# Reshaping an antibody against the copper resistance protein CopC

An arginine on one of CopC's beta strands sits where an antibody's heavy and light chains meet, with a glutamate two positions away along the same strand. This charged patch belongs to a CopC from a Betaproteobacteria bacterium, and the binder is an Fv, the antibody's paired variable domains.

Target: MDDALRTVFVAGALIAGDAGAADGEFRFSIAAGKFDEHCVKLEAGRAMAYRFDASAPVDFNVHHHRGKDVVYPVKREATRRLAATFRAKATDDYCLMWENKGAATVTVEGRVDRR

Starting design: VH: DVQLQESGPSLVKPSQTLSLTCSVTGDSVSRLSASWIRKFPGNRLEYMGYVESSGNTNYNPSLKSRISITRDTSKNQYYLDLNSVTTEDTATYYCANLNGKYWGQGTLVTVSA VL: DIVLTQSPATLSVTPGNSVSLSCRASQSVEKGVHWYQQKSHESPRLLIKFADELMSGIPSRFSGSGSGTDFTLSINSVETEDFGMYFCQQNYDINPTFGGGTKLEIK

Predicted complex (target, then binder):
């Protein structure tokens, strides 16, 4: 009897995007001259803990948008690894971004956990 | 604290499918990634493939026609299926997360008639 | 596939001496090499990421170096707990591969 209620909408769970997919482990292969990014939504006052390691130096930032402006609360150049916590001052989508300005493919591994 | 544990048959007959389970506690498979790795007699390691937190998979080309790696988020498990096994598939099978920090204990699978 | 060749296959050492283990890649993998230790009846343990990044909790007598095709794991003043197998793994390519391993044993 209770099973009928449990099967009502299982398909909907795969949709929209499991926002939980934004948390957790990631691995990117970034071609020379390219970038990749990983975005999560943070409510004002909430934080994300993140860490990454890279096979070669990358330029890293955390950014979000205010209207037409791009705001960069975190920027690091030529970095192979970082571990930090970022606290949002405003509710928004915040993107971790890695840019490969080198000549060869770079692998970036890490994880993000919202707090 | 993340823990991985392999389970499945210890003996499989040639030509059958080897099916293994990796049970996860301490985190969700929707946030982790997993690799399957095996160690042959003689201490040779082979990377079989992985599934990312996104659900995307990549397989070792030498196994690509025979291997499938899947997951079930409701059971918090990863699965390995290896089709058409031979005695050369006898190995200890491990699940690990993609960055290699967490490993299961390993399970020995013998393929024998 | 990128082939990793580890040498020597077996390395006998008296505790207290220092050793270096070699891993050579068939093509450049930048710093995309990891090092694992595996003791008898245990799972592999990640020691070094990306050629030279020591994992938390690994003793400082372990260190890694190299880039491109030649990589070295160094153990300064080997202790009895260090005996076992050592594997390099490249994580540069979409298809990771392992080296054949070096057995570190007591002389």
């Amino acid at each position: 009897m209770d099973d009928a209620l449990r099967t009502v909408f299982v398909a909907g769970a795969l949709i929209a995007g499991d926002a939980g997919a934004a948390d957790g482990e990631f691995r990117f292969s970034i071609a020379a001259g390219k970038f990749d990014e990983h975005c999560v939504k943070l409510e004002a006052g909430r934080a994300m803990a993140y860490r990454f390691d890279a096979s070669a130096p990358v330029d890293f930032n955390v950014h979000h948008h205010r209207g037409k402006d791009v705001v960069y609360p975190v920027k690091r150049e030529a970095t192979r690894r970082l571990a930090a916590t970022f606290r949002a001052k405003a509710t928004d989508d915040y993107c971790l971004m890695w840019e490969n300005k080198g000549a060869a493919t770079v692998t970036v591994e890490g994880r993000v956990d919202r707090r | 604290d993340v823990q991985l544990q392999e389970s499945g048959p210890s003996l499989v007959k040639p030509s059958q499918t080897l099916s293994l389970t990796c049970s996860v506690t301490g985190d969700s498979v929707s946030r982790l990634s997993a690799s399957w790795i095996r160690k042959f007699p003689g201490n040779r390691l082979e990377y079989m493939g992985y599934v990312e937190s996104s659900g995307n998979t990549n397989y070792n080309p030498s196994l690509k026609s025979r291997i499938s790696i899947t997951r079930d988020t409701s059971k918090n498990q990863y699965y390995l299926d290896l089709n058409s096994v031979t005695t050369e598939d006898t190995a200890t099978y491990y699940c690990a997360n993609l960055n290699g920090k967490y490993w299961g204990q390993g399970t020995l699978v013998t393929v024998s008639a | 596939d990128i082939v990793l060749t580890q040498s020597p296959a077996t390395l006998s050492v008296t505790p207290g001496n220092s050793v270096s283990l070699s891993c050579r890649a068939s093509q450049s993998v930048e710093k995309g090499v990891h090092w694992y230790q595996q003791k008898s009846h245990e799972s592999p343990r990640l020691l070094i990421k990306f050629a030279d990044e020591l994992m938390s909790g690994i003793p400082s007598r372990f260190s890694g170096s190299g880039s491109g095709t030649d990589f070295t794991l160094s153990i300064n003043s080997v202790e009895t707990e260090d005996f076992g197998m050592y594997f390099c793994q490249q994580n540069y390519d979409i298809n990771p591969t392992f080296g054949g391993g070096t057995k570190l044993e007591i002389k």

Numbering runs sequentially along each chain, with no antibody scheme. The arginine is the target's Arg27, and the glutamate is its Glu25. Every structure and outcome here is computed, with nothing measured at the bench. Each design is built on the running best and compared with it.

## Heavy L32Y

Does heavy L32Y impair predicted binding to CopC?

Prediction: Yes, binding is impaired. Heavy Leu32, in CDR-H1, rests against the target's Glu25. With tyrosine there, no reliable pose emerges. The larger, more polar ring may fit poorly where leucine sits. Leucine stays.

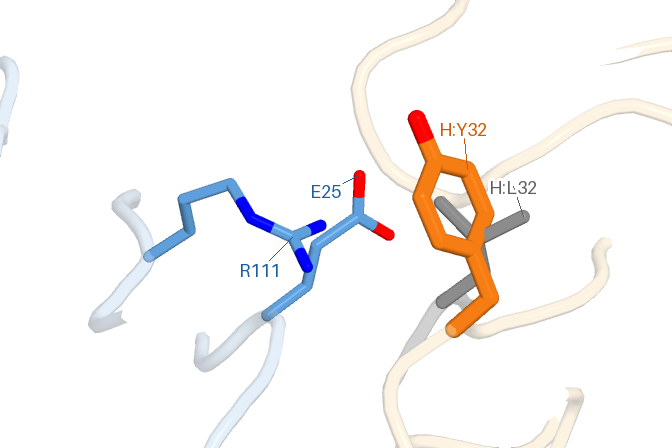
Heavy L32Y near target Glu25 and Arg111, with the old side chain in gray, the new one in orange and target residues in blue. The close-ups each come from a single predicted structure, whose polar contacts are dashed; only those that persist from model to model count as bonds in the text.

## Heavy S30K

Would heavy S30K help or hurt the modelled interaction?

Prediction: Neither, really. Heavy Ser30, in CDR-H1, only grazes the target's Asp23. Lysine could in principle pair with an acid, but the variant's pose is too uncertain to show any such pairing. Serine is kept.

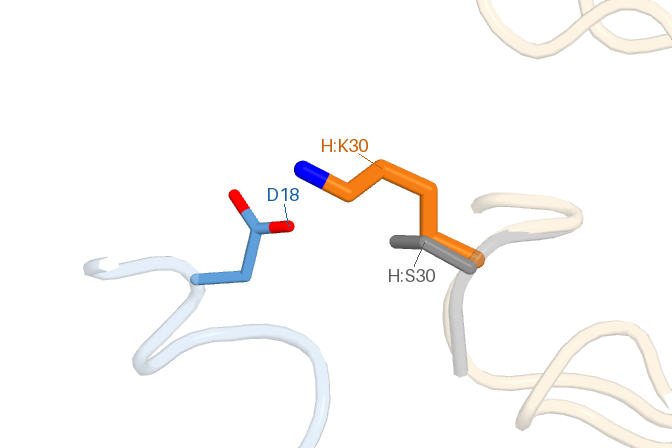
Heavy S30K beside target Asp18.

## Light E30S

Is it correct to say that light E30S outperforms the running best in predicted binding?

Prediction: Correct, it does. Light Glu30, in CDR-L1, leans on the target's Ala104. Serine instead hydrogen-bonds to the backbone of target Ser55, while light Lys49 gains packing against target Asp53. A short hydroxyl probably suits this uncharged spot better than a long acid. The change carries forward.

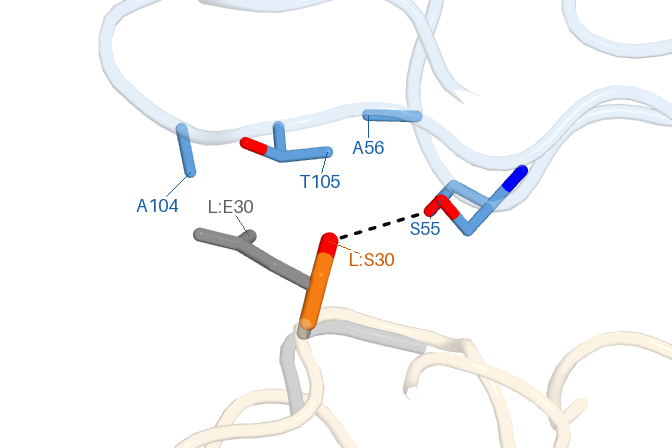
Light E30S with target Ser55, Ala56, Ala104 and Thr105.

## Heavy R31D/N99D and light K49L

Do heavy R31D/N99D and light K49L together affect modelled binding?

Prediction: They seem to, and binding weakens sharply. Heavy Arg31 lies against the target's Asp23 and Gly24, with a backbone-to-backbone hydrogen bond to Glu25. Heavy Asn99 brushes target Glu25 and Glu109, and light Lys49, a framework residue, forms a salt bridge with target Asp53.

The variant has no dependable pose. Each change removes positive charge or adds negative charge near target acids, so repulsion is plausible, but the blame cannot be divided. None is kept.

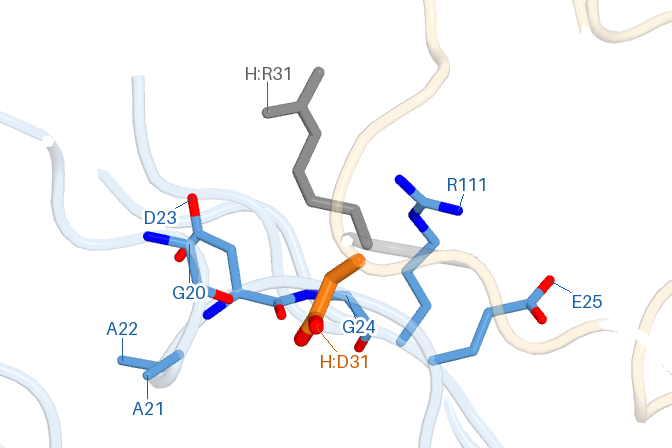
Heavy R31D, laid onto the earlier pose, with target Gly20 through Glu25 and Arg111.

## Heavy R31N

Is heavy R31N something I'd regret ordering, going by predicted binding?

Prediction: Probably, as binding gets much worse. Asparagine still has a backbone to offer the target's Glu25, yet the complex no longer settles into a convincing arrangement. That suggests the length or charge of heavy Arg31 matters beside target Asp23 and Gly24, despite the like charge of target Arg111 nearby. Arginine stays.

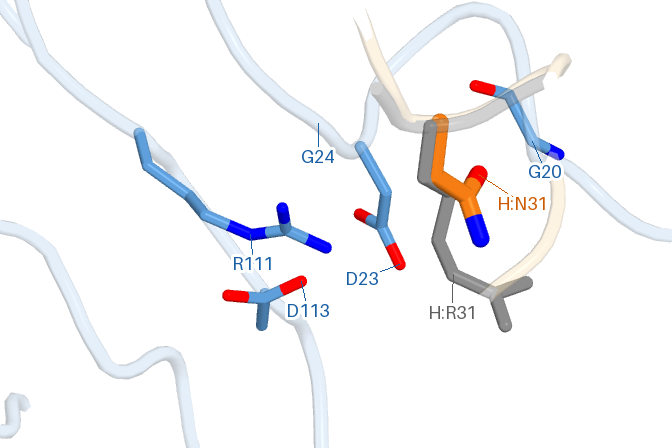
Heavy R31N, laid onto the earlier pose, near target Asp23, Gly24, Arg111 and Asp113.

## Heavy D27G/L32V and light D52S

Do heavy D27G/L32V and light D52S give CopC a stronger predicted partner than the running best?

Prediction: No, a far weaker one. Heavy Asp27 forms a salt bridge with the target's Arg111, and light Asp52, in CDR-L2, does the same with target Arg80 and Arg81. Glycine and serine cannot supply those charges, and valine shortens the side chain that meets target Glu25. Any of these losses could explain why no trustworthy pose is found. All are dropped.

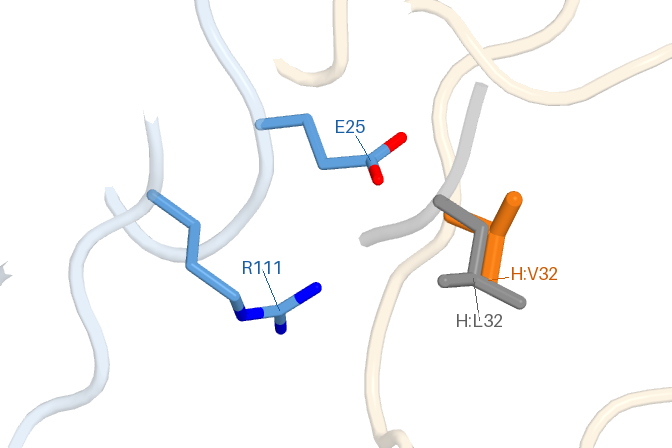
Heavy L32V near target Glu25 and Arg111.

## Light N91D

Does light N91D impair predicted binding?

Prediction: No, it improves binding. Light Asn91, in CDR-L3, hydrogen-bonds to the target's Arg27 and Glu109. Aspartate keeps the packing and backbone hydrogen bond with Arg27 and adds a salt bridge to it, at the price of sitting near the like-charged Glu109.

The pose also shifts. Light Lys49 gains a salt bridge with target Glu109 but stops packing against Asp53, and light Lys31 loses its backbone bond to target Ser55 and its packing against Arg80. The new charge pairs plausibly outweigh these losses, and the change carries forward.

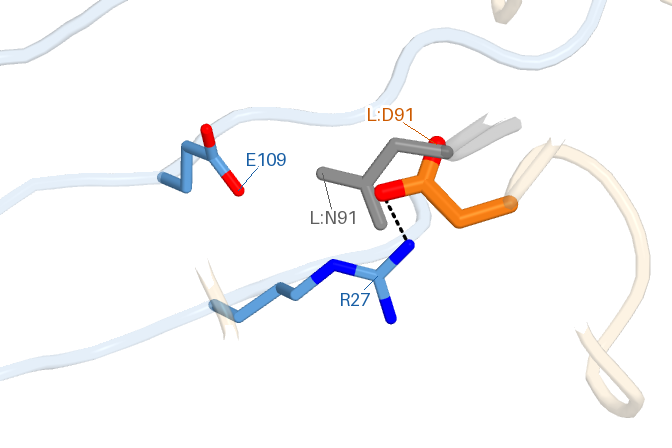
Light N91D with target Arg27 and Glu109.

## Heavy S53Y

Would heavy S53Y help or hurt the modelled interaction?

Prediction: Hurt, and badly. Heavy Ser53, in CDR-H2, hydrogen-bonds to the backbone of the target's Glu25. Tyrosine merely presses against that residue, and the binder moves. Its hydroxyl is probably too far from the main chain to stand in for serine's. Serine stays.

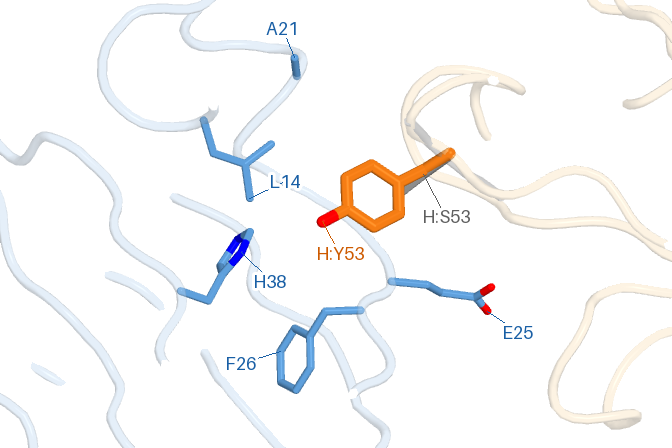
Heavy S53Y, with the old binder laid onto the new pose, near target Leu14, Ala21, Glu25, Phe26 and His38.

## Light Y92F

Is it correct to say that light Y92F outperforms the running best in predicted binding?

Prediction: Incorrect, it underperforms by a wide margin. Light Tyr92, in CDR-L3, rests on the target's Thr105. Phenylalanine lacks only the hydroxyl, yet leaves the pose unresolved. That hydroxyl has no modelled hydrogen bond to the target, so the contacts don't explain the drop. Tyrosine is retained.

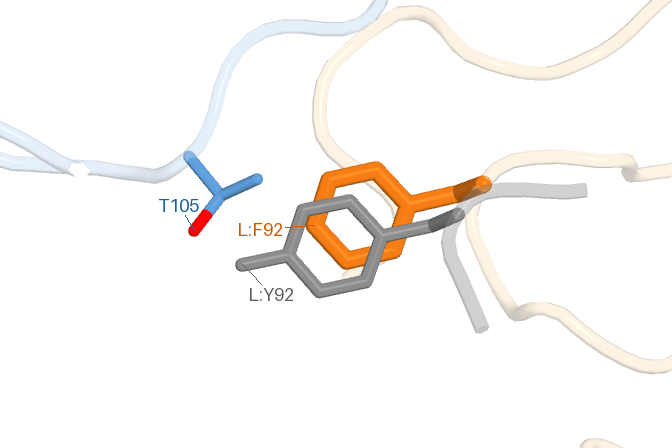
Light Y92F beside target Thr105.

## Heavy N99H

Does heavy N99H affect modelled binding?

Prediction: It seems to, and binding improves. Heavy Asn99, in CDR-H3, hardly reaches the target's Glu25 and Glu109. Histidine packs against them and against Gly110, and hydrogen-bonds to the backbone of target Phe26. Light Asp91 loses its backbone bond to target Arg27, but a polar ring spanning the target's strands appears to be worth more. Histidine carries forward.

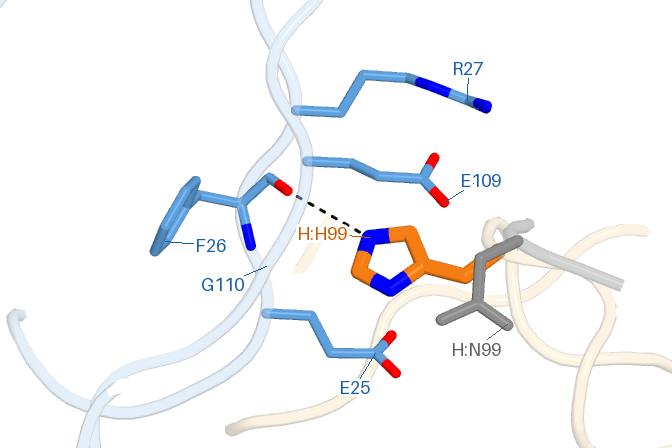
Heavy N99H with target Glu25, Phe26, Arg27, Glu109 and Gly110.

## Heavy L32H

Is heavy L32H something I'd regret ordering, going by predicted binding?

Prediction: Probably, since binding falls steeply. Heavy Leu32's contact with the target's Glu25 gives way to an uncertain pose. As with tyrosine, a flat, polar ring seems a poor substitute for leucine's branched hydrocarbon. Leucine remains.

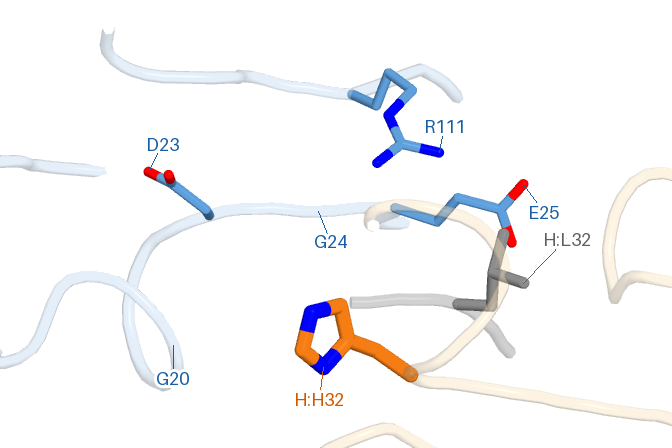
Heavy L32H, laid onto the earlier pose, near target Asp23, Gly24, Glu25 and Arg111.

## Heavy D27I

Does heavy D27I give CopC a stronger predicted partner than the running best?

Prediction: No, a much weaker one. Heavy Asp27's salt bridge with the target's Arg111 becomes a glancing touch from isoleucine, and the effect spreads along CDR-H1. Heavy Arg31 gains a backbone hydrogen bond with target Arg111 and a salt bridge with Asp113, but lets go of Gly24 and Glu25. Heavy Leu32 also leaves Glu25. The aspartate seems to hold the loop in position, and it stays.

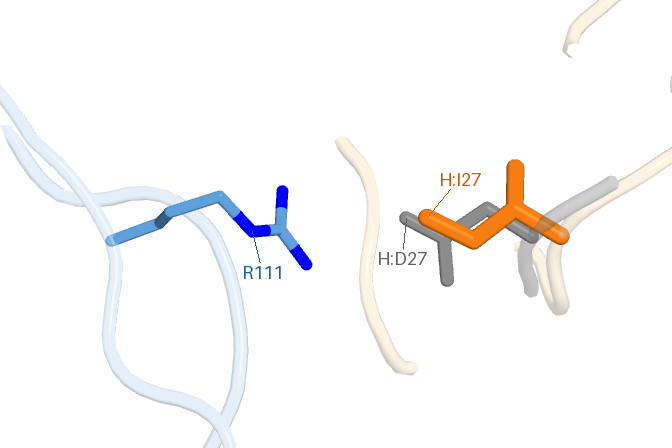
Heavy D27I beside target Arg111.

## Heavy R31K and light D91Y/P96F

Do heavy R31K and light D91Y/P96F impair predicted binding?

Prediction: No, they improve it. Heavy Lys31 preserves arginine's contacts with the target's Asp23, Gly24 and Glu25, without the close approach to positively charged Arg111.

Light Tyr91 gives up aspartate's salt bridge with target Arg27, but also ends the charge conflict with Glu109 and hydrogen-bonds to that residue instead. It packs against target Arg27, Thr107 and Glu109 and restores the backbone bond to Arg27. Light Phe96, in CDR-L3, also lies against that arginine, where proline made no consistent target contact.

Aromatic rings often pair well with arginine, which may contribute, although no single change can take the credit. All three carry forward.

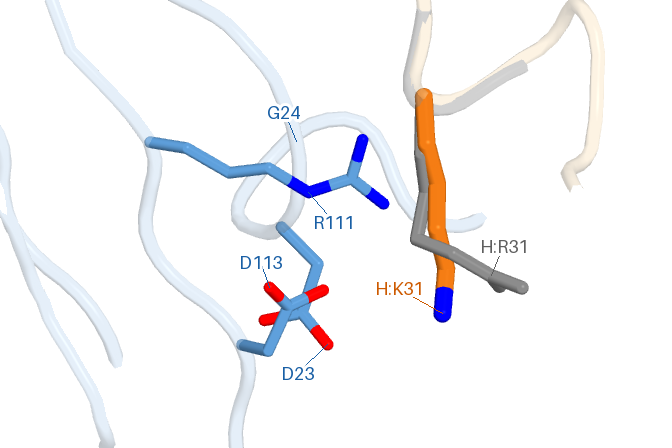
Heavy R31K with target Asp23, Gly24, Arg111 and Asp113.

## Heavy L32P/S54E and light Y91H

Would heavy L32P/S54E and light Y91H help or hurt the modelled interaction?

Prediction: Hurt, severely. No credible pose is found, and each change is a suspect. Proline may distort CDR-H1 where heavy Leu32 meets the target's Glu25. Heavy Ser54 skims target Asp18, which could repel a glutamate. Histidine may not reproduce light Tyr91's reach across target Arg27, Thr107 and Glu109. None is adopted.

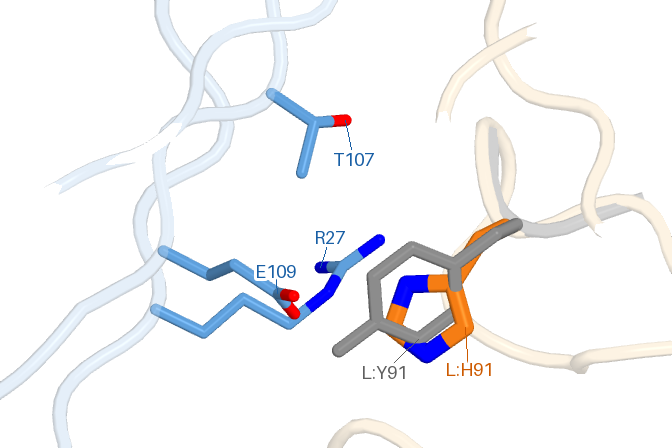
Light Y91H, laid onto the earlier pose, with target Arg27, Thr107 and Glu109.

## Heavy L32K

Is it correct to say that heavy L32K outperforms the running best in predicted binding?

Prediction: Incorrect, it falls far short. Lysine might seem a natural partner for the target's Glu25, but replacing heavy Leu32's packing leaves no well-defined pose. Taken with the other substitutions here, this suggests that leucine's particular shape and nonpolar character matter more than matching charge. Leucine is kept.

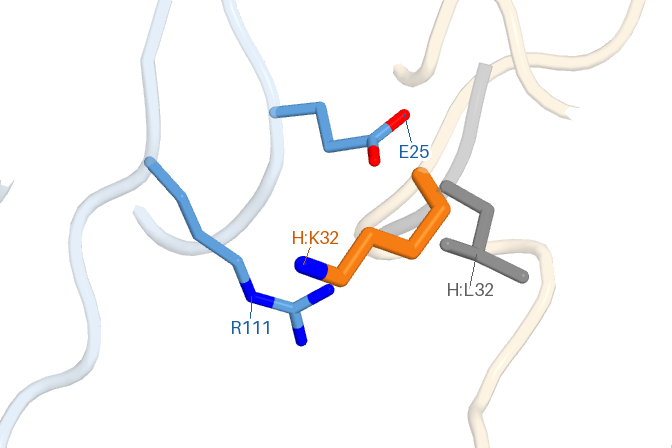
Heavy L32K, laid onto the earlier pose, near target Glu25 and Arg111.

## The resulting design

The overall best carries heavy R31K/N99H and light E30S/N91Y/P96F. It is predicted to bind far better than the starting design, and its interface is modelled with confidence.

Final design: VH: DVQLQESGPSLVKPSQTLSLTCSVTGDSVSKLSASWIRKFPGNRLEYMGYVESSGNTNYNPSLKSRISITRDTSKNQYYLDLNSVTTEDTATYYCANLHGKYWGQGTLVTVSA VL: DIVLTQSPATLSVTPGNSVSLSCRASQSVSKGVHWYQQKSHESPRLLIKFADELMSGIPSRFSGSGSGTDFTLSINSVETEDFGMYFCQQYYDINFTFGGGTKLEIK

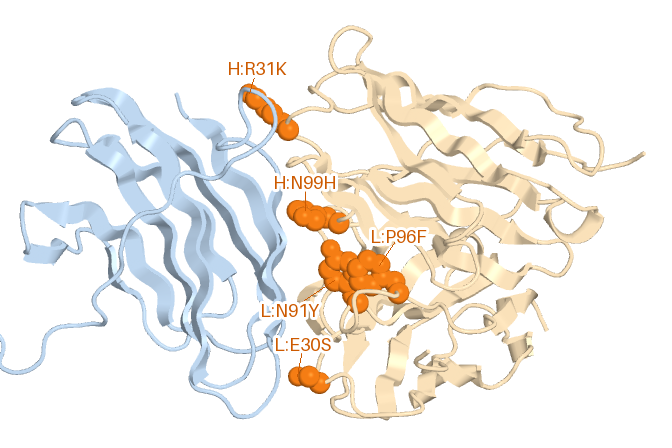
The whole final complex, with the target in pale blue, the binder in pale orange and side chains that differ from the start as orange spheres.

## What CopC wants from a binder

Around the target's Glu25, the predictions favor a closely fitted heavy chain. That means leucine at 32, a small hydroxyl at 53 to reach the target backbone, and histidine at 99 to span Glu25 and Glu109. Heavy Ser33 and Asn97 add hydrogen bonds there, though neither is varied. Heavy 31 appears to need a long, positive side chain, and heavy 27 an acid facing target Arg111.

Around the target's Arg27, the favored arrangement is light Tyr91 and Phe96 alongside heavy Leu98, with the caveat that the two rings arrive together with heavy Lys31. Aspartate at light 91 also improves on asparagine in the predictions. Tyrosine is preferred at light 92 and serine at light 30, although that serine's hydrogen bond is absent from the final model. Light Phe50 covers target Asp53 through Ser55, while light Lys49 pairs with target Asp53 and Glu109, and light Asp52 with target Arg80. Those charged residues are only changed in combinations, so their individual worth is uncertain.

The predictions argue against replacing heavy Leu32, putting a short side chain at heavy 31 or a bulky ring at heavy 53, removing the charge at heavy 27, and stripping the hydroxyl from light Tyr92.